Antibody variants against the VAMP7A longin domain

Target, the longin domain of Dictyostelium discoideum vesicle-associated membrane protein 7A: ILYACVSYKGVCLVEHKIANGNFIDLARRLITKIPPTSKKIYTSENHNFHYISENDLAFLCLCHEKLGVQIPSEFLSDIRQQFIRSYGQSFSQNSPTATYDPFIRVL

Starting antibody Fv: VH: QVQLVQSGAEVKKPGASVKVSCKASGYTTLYAFVNWVRQAPGQGLEWMGEIIVHWIFTYYDEKFQGRVTMTRDTSISTAYMELSRLRSDDTAVYYCARTELPPHSEREYWGQGTTVTVSS VL: DIQMTQSPSFLSASVGDRVTITCRASQSVSNWLAWYQQKPEKAPKRLIYKASNLDSGVPSRFSGSGSGTEFTLTISSLQPEDFATYYCQQLGDAPDTFGQGTKLEIK

The site spans a helix from Asn22 to Lys33, a loop containing Pro35 and Pro36, and strands around Lys40 and Tyr42. Antibody residues are marked HC (heavy chain) or LC (light chain) and numbered sequentially along each chain; unmarked residues are the target's. All structures and binding outcomes here are computer predictions, not measurements. Each trial edits the current lead, initially the starting Fv.

1. HC Y31D and LC W32D put aspartates in place of rings that touch Arg29 and Lys33 through Pro36, respectively. Is that a predicted gain, loss or wash? Result: A loss. HC Asp31 forms a salt bridge with Arg29, but LC Asp32 reaches only the prolines. The new charge pair may not repay the lost aromatic surface, though neither edit is tested alone.

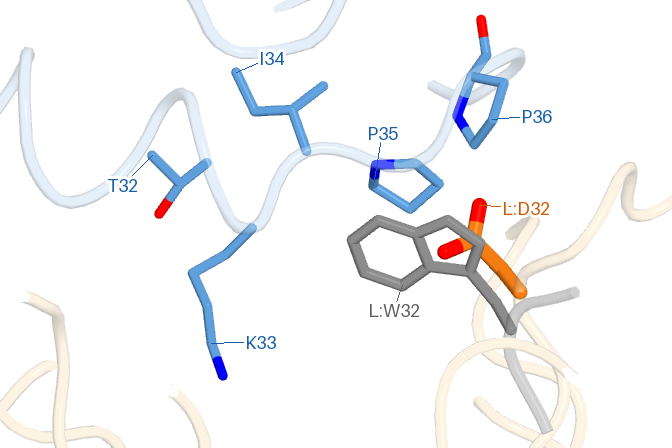
LC W32D beside Thr32 through Pro36, with the old side chain gray, the new one orange and target residues blue. Each close-up shows one of several predicted models, with close polar atoms joined by dashes; some don't hold up in repeat predictions, and the text doesn't count them.

2. HC W55L shrinks a side chain lying against Asn22, Phe23 and Leu26, while HC S105D adds charge where serine grazes Lys33. Would the predictions make us regret ordering this variant? Result: Probably; modelled binding worsens. HC Leu55 keeps the same partners, HC Asp105 forms no salt bridge, and HC Thr58 loses hydrogen bonds to Thr43. An acid without a partner may be costly here.

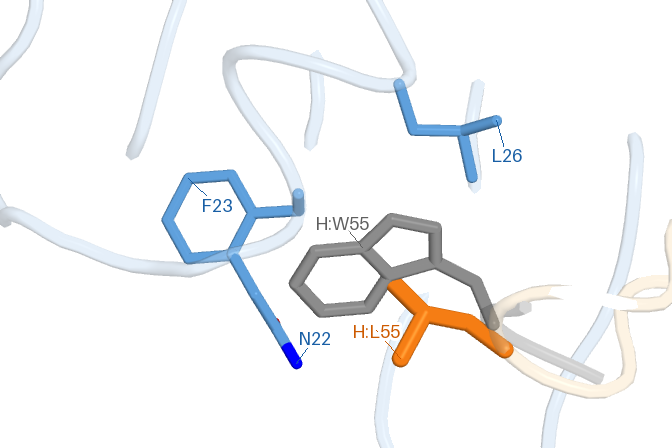
HC W55L beside target Asn22, Phe23 and Leu26.

3. HC P102W replaces a CDR-H3 proline that touches Thr32 and hydrogen-bonds to Arg29 through its backbone. Is the variant expected to bind more or less avidly than the current lead? Result: Less avidly. Tryptophan keeps those contacts and leans on Arg29, but HC Leu101 loses Lys33 and HC Trp55 loses Phe23. Its bulk may shift the surrounding loops.

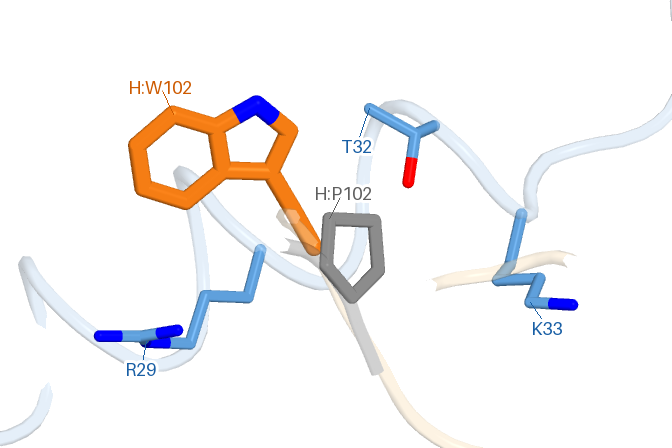
HC P102W beside target Arg29, Thr32 and Lys33.

4. LC G92T adds a branched side chain where glycine skims Pro35, Thr37 and Ser38. Gain, loss or wash in computed binding? Result: Probably a loss. Threonine meets Pro35 and makes a backbone hydrogen bond to Ser38, while LC Asp93 loses its own bond to that serine. This exchange does not clearly explain the outcome.

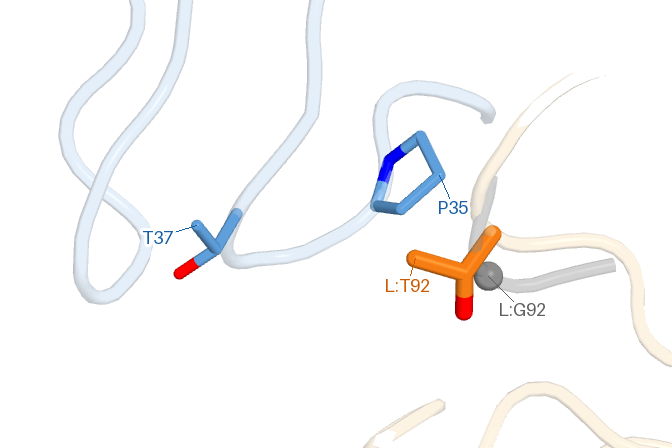
LC G92T beside target Pro35 and Thr37.

5. HC W55L, HC L101I and LC G92V alter the tryptophan on the helix, a leucine touching Arg29 and Lys33, and the glycine near Pro35. Would we regret this order? Result: Possibly; predicted binding is probably worse. HC Leu55 retains its helix partners, and HC Ile101 gains a backbone bond to Arg29 but loses Lys33. LC Val92 meets Pro35 and bonds to Ser38 as LC Asp93 lets go. No single edit can be blamed.

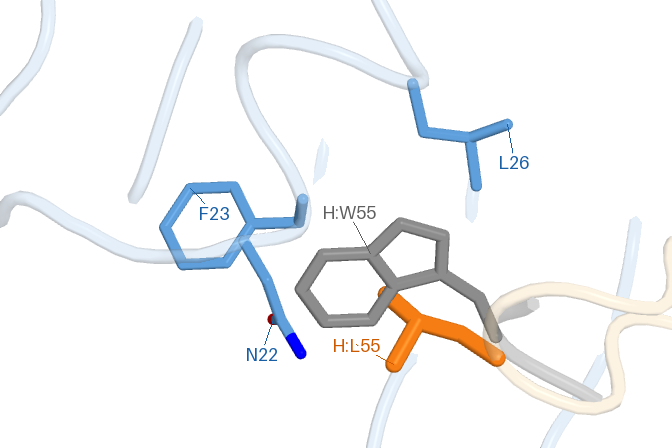
HC W55L with target Asn22, Phe23 and Leu26.

6. HC Y31V and LC W32L exchange the rings against Arg29 and Lys33 through Pro36 for smaller hydrophobic groups. Is modelled binding more or less avid? Result: Far less avid. The antibody cannot be placed reliably, so its contacts are unknown. Together with trial 1, this suggests that at least one position needs a broad ring, for which hydrophobicity alone is no substitute.

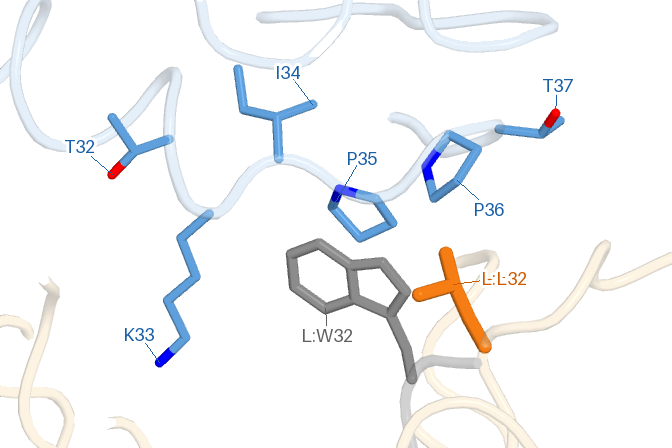
LC W32L beside target Thr32 through Thr37.

7. HC W55L trims the tryptophan on the helix, HC I56G removes a side chain brushing Thr43 and Ser44, and LC D96Y replaces an aspartate with no lasting target contact. Predicted gain, loss or wash? Result: A gain, and this becomes the current lead. LC Tyr96 hydrogen-bonds to Lys40, HC Leu55 touches Phe23 and Leu26, and HC Tyr31 and HC His54 gain contact with Leu26. Tyrosine's reach and glycine's flexibility may help, but their effects are not separated.

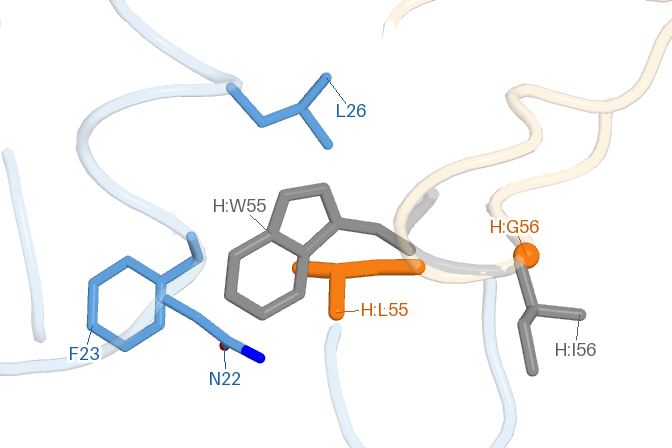
HC W55L and HC I56G with target Asn22, Phe23 and Leu26.

8. LC G92M adds a long side chain near Pro35, Thr37 and Ser38, and LC D93Q replaces the aspartate bonded to Ser38. Is this an order to regret? Result: Very likely; predicted binding is far worse. No dependable arrangement of the complex emerges, so contacts cannot show whether one edit or the pairing is responsible.

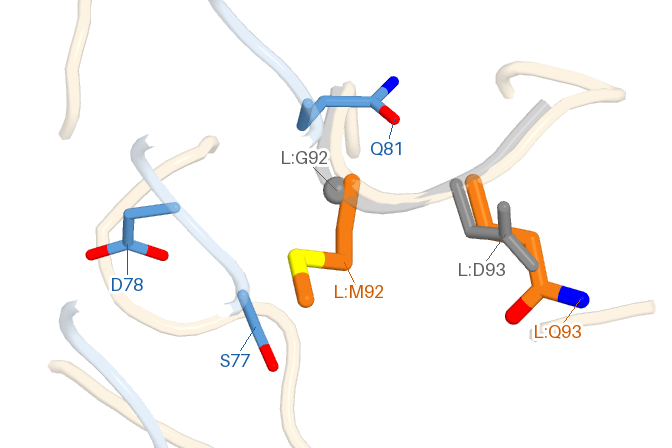
LC G92M and LC D93Q with target Ser77, Asp78 and Gln81, the old binder overlaid on the new pose.

9. HC P102D replaces the proline contacting Arg29 and Thr32, and LC G92M replaces the glycine beside the target loop. Should we expect more or less avid binding? Result: More avid in the prediction, and both edits join the current lead. LC Met92 lies against Pro36 and Thr37, its backbone bonded to Ser38. Backbone bonds also link HC Asp102 to Lys33 and HC Leu101 to Arg29. Methionine may fill space along the loop while CDR-H3 resettles on the basic helix; either could account for the gain.

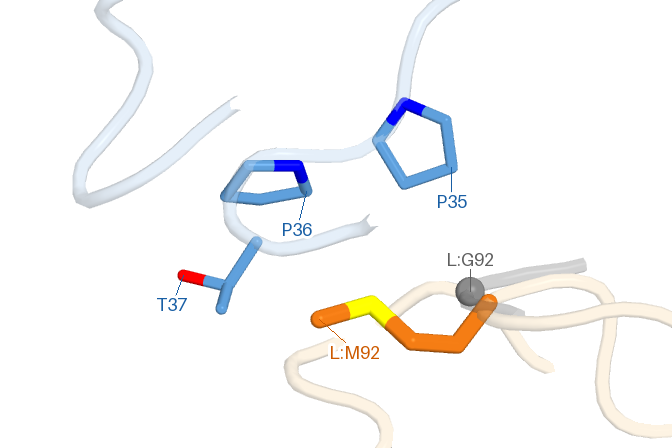
LC G92M beside target Pro35, Pro36 and Thr37.

10. HC Y31W enlarges the ring on Asp25, Leu26 and Arg29; HC L55N puts an amide where leucine meets Asn22, Phe23 and Leu26; and HC Y59T removes a ring against Lys40 and Tyr42. Computed gain, loss or wash? Result: A large loss. The modelled placement is too uncertain to interpret. Disturbing nonpolar contacts on both helix and strand is a plausible cause.

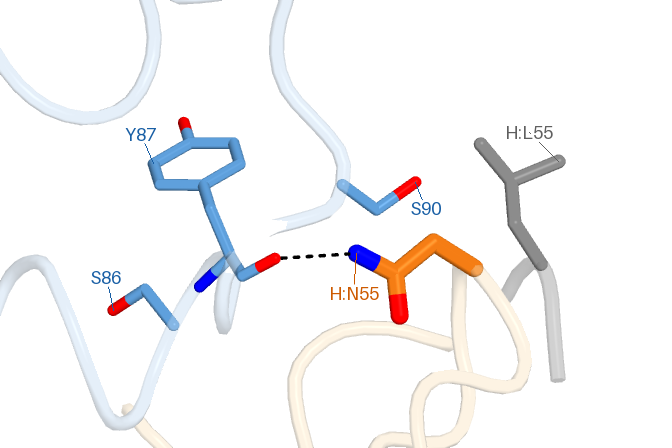
HC L55N with target Ser86, Tyr87 and Ser90, the old binder overlaid on the new pose.

11. HC H54V replaces a histidine touching Asn22 and Leu26. Would we regret ordering it? Result: No, predicted binding improves slightly, and the edit enters the current lead. Valine touches only Leu26, which HC Leu55 now leaves. A small nonpolar group may suit that leucine better than a polar ring does.

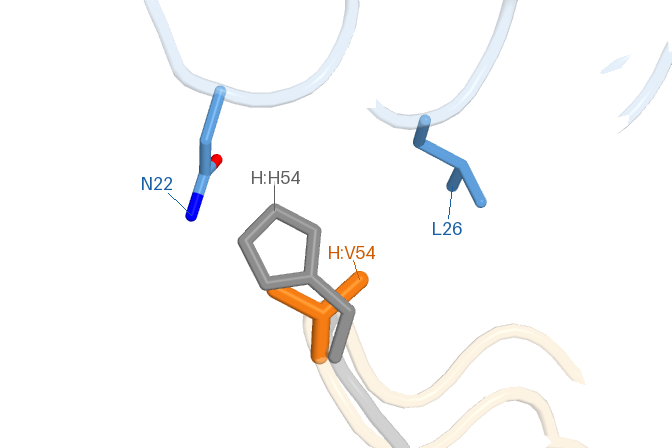
HC H54V beside target Asn22 and Leu26.

12. HC T29S changes a residue without stable target contact, and HC L55F puts a ring where leucine meets Asn22 and Phe23. Is the variant predicted to bind more or less avidly? Result: About equally, so the current lead stays. HC Ser29 remains uninvolved, HC Phe55 reaches Leu26, and HC Phe33 regains Leu30. Leucine apparently covers this patch well enough.

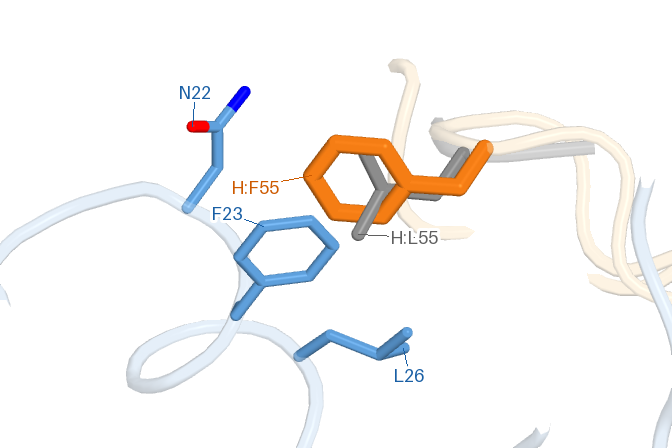
HC L55F beside target Asn22, Phe23 and Leu26.

13. HC F33I removes a ring touching Tyr42, and LC M92V shortens the side chain on Pro36 and Thr37. Modelled gain, loss or wash? Result: A wash, and neither edit is kept. HC Ile33 only grazes Tyr42, while LC Val92 shifts to Pro35 and retains the backbone bond to Ser38. Both positions may be tolerant, or the effects may cancel.

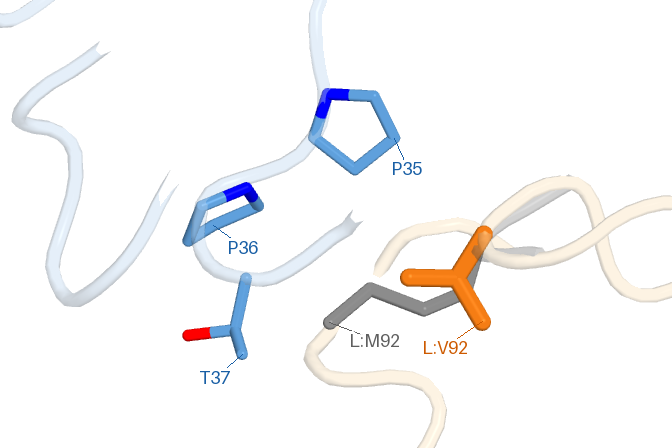
LC M92V beside target Pro35, Pro36 and Thr37.

14. LC D93Q replaces an aspartate that now just brushes Ser38 and Lys39. Any cause to regret this order? Result: Not really; predicted binding is about the same, and the current lead stays. Glutamine hydrogen-bonds to Ser38 and the Lys39 backbone, perhaps merely replacing bonds to water. This variant contains both edits from trial 8, so their effect seems to depend on the surrounding sequence.

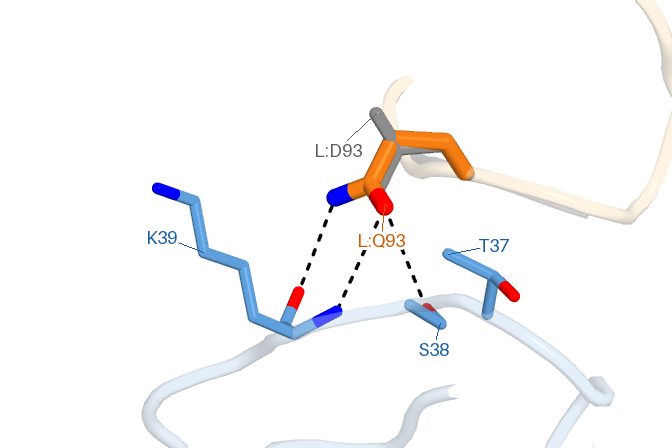
LC D93Q beside target Thr37, Ser38 and Lys39.

15. HC L30T alters a residue with no consistent target partner, and HC L55F enlarges the leucine on Asn22 and Phe23. Is computed binding more or less avid? Result: About equally avid, and neither edit is carried forward. HC Thr30 finds no partner, HC Phe55 adds Leu26, and LC Met92 loses its bond to Ser38. As in trial 12, the larger ring brings no evident benefit.

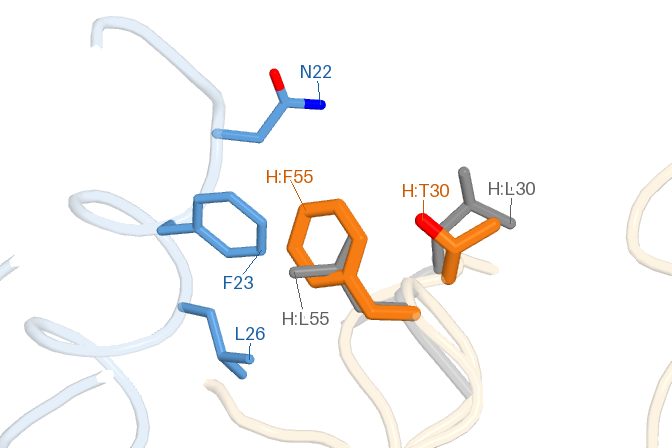
HC L55F and HC L30T with target Asn22, Phe23 and Leu26.

16. HC I52Y replaces an isoleucine touching both Leu26 and Tyr42. Predicted gain, loss or wash? Result: A large loss. The complex has no trustworthy geometry from which to read contacts. Tyrosine is probably too bulky for this spot where helix meets strand.

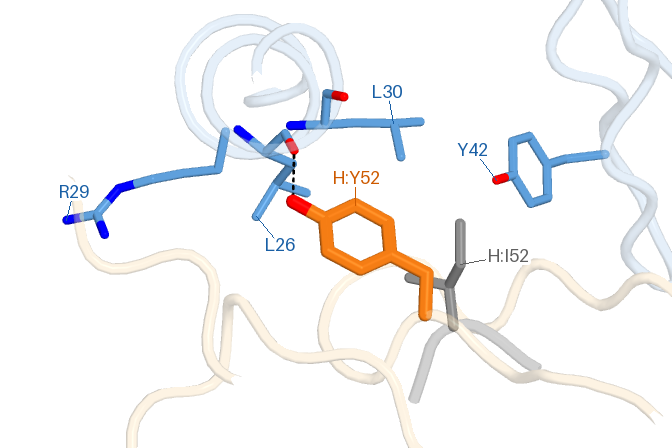
HC I52Y beside target Leu26, Arg29, Leu30 and Tyr42.

The best design overall comes from trial 11: VH: QVQLVQSGAEVKKPGASVKVSCKASGYTTLYAFVNWVRQAPGQGLEWMGEIIVVLGFTYYDEKFQGRVTMTRDTSISTAYMELSRLRSDDTAVYYCARTELDPHSEREYWGQGTTVTVSS VL: DIQMTQSPSFLSASVGDRVTITCRASQSVSNWLAWYQQKPEKAPKRLIYKASNLDSGVPSRFSGSGSGTEFTLTISSLQPEDFATYYCQQLMDAPYTFGQGTKLEIK

It carries HC H54V, W55L, I56G and P102D with LC G92M and D96Y, and its predicted binding is far better than that of the starting Fv.

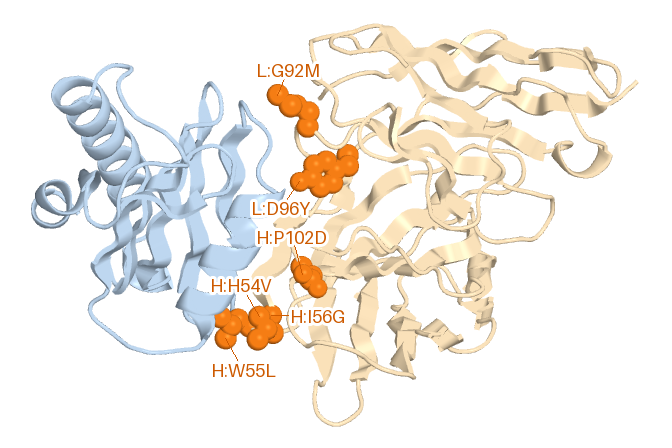
The final complex, with the target pale blue, the binder pale orange and side chains that differ from the start as orange spheres.

The predictions favor nonpolar coverage of Leu26, Tyr42 and the proline loop, with polar partners for the nearby lysines. HC Phe57 spans helix and strands, HC Glu50 pairs with Lys40, HC Thr58 bonds to Thr43, and HC Glu106 pairs with Lys33, although no trial edits these positions. Along the helix, aliphatic HC Ile52, HC Val54 and HC Leu55 serve well, with phenylalanine also tolerated at HC 55.

Evidence from combined edits favors keeping the rings of HC Tyr31, HC Tyr59 and LC Trp32. It also supports flexible HC Gly56, LC Tyr96 reaching Lys40, LC Met92 along the loop, and HC Asp102 with its backbone bond to Lys33. The predictions argue against large rings at HC 52 or HC 102, against shrinking HC 31 and LC 32 together, and against assuming that an extra hydrogen bond means tighter binding.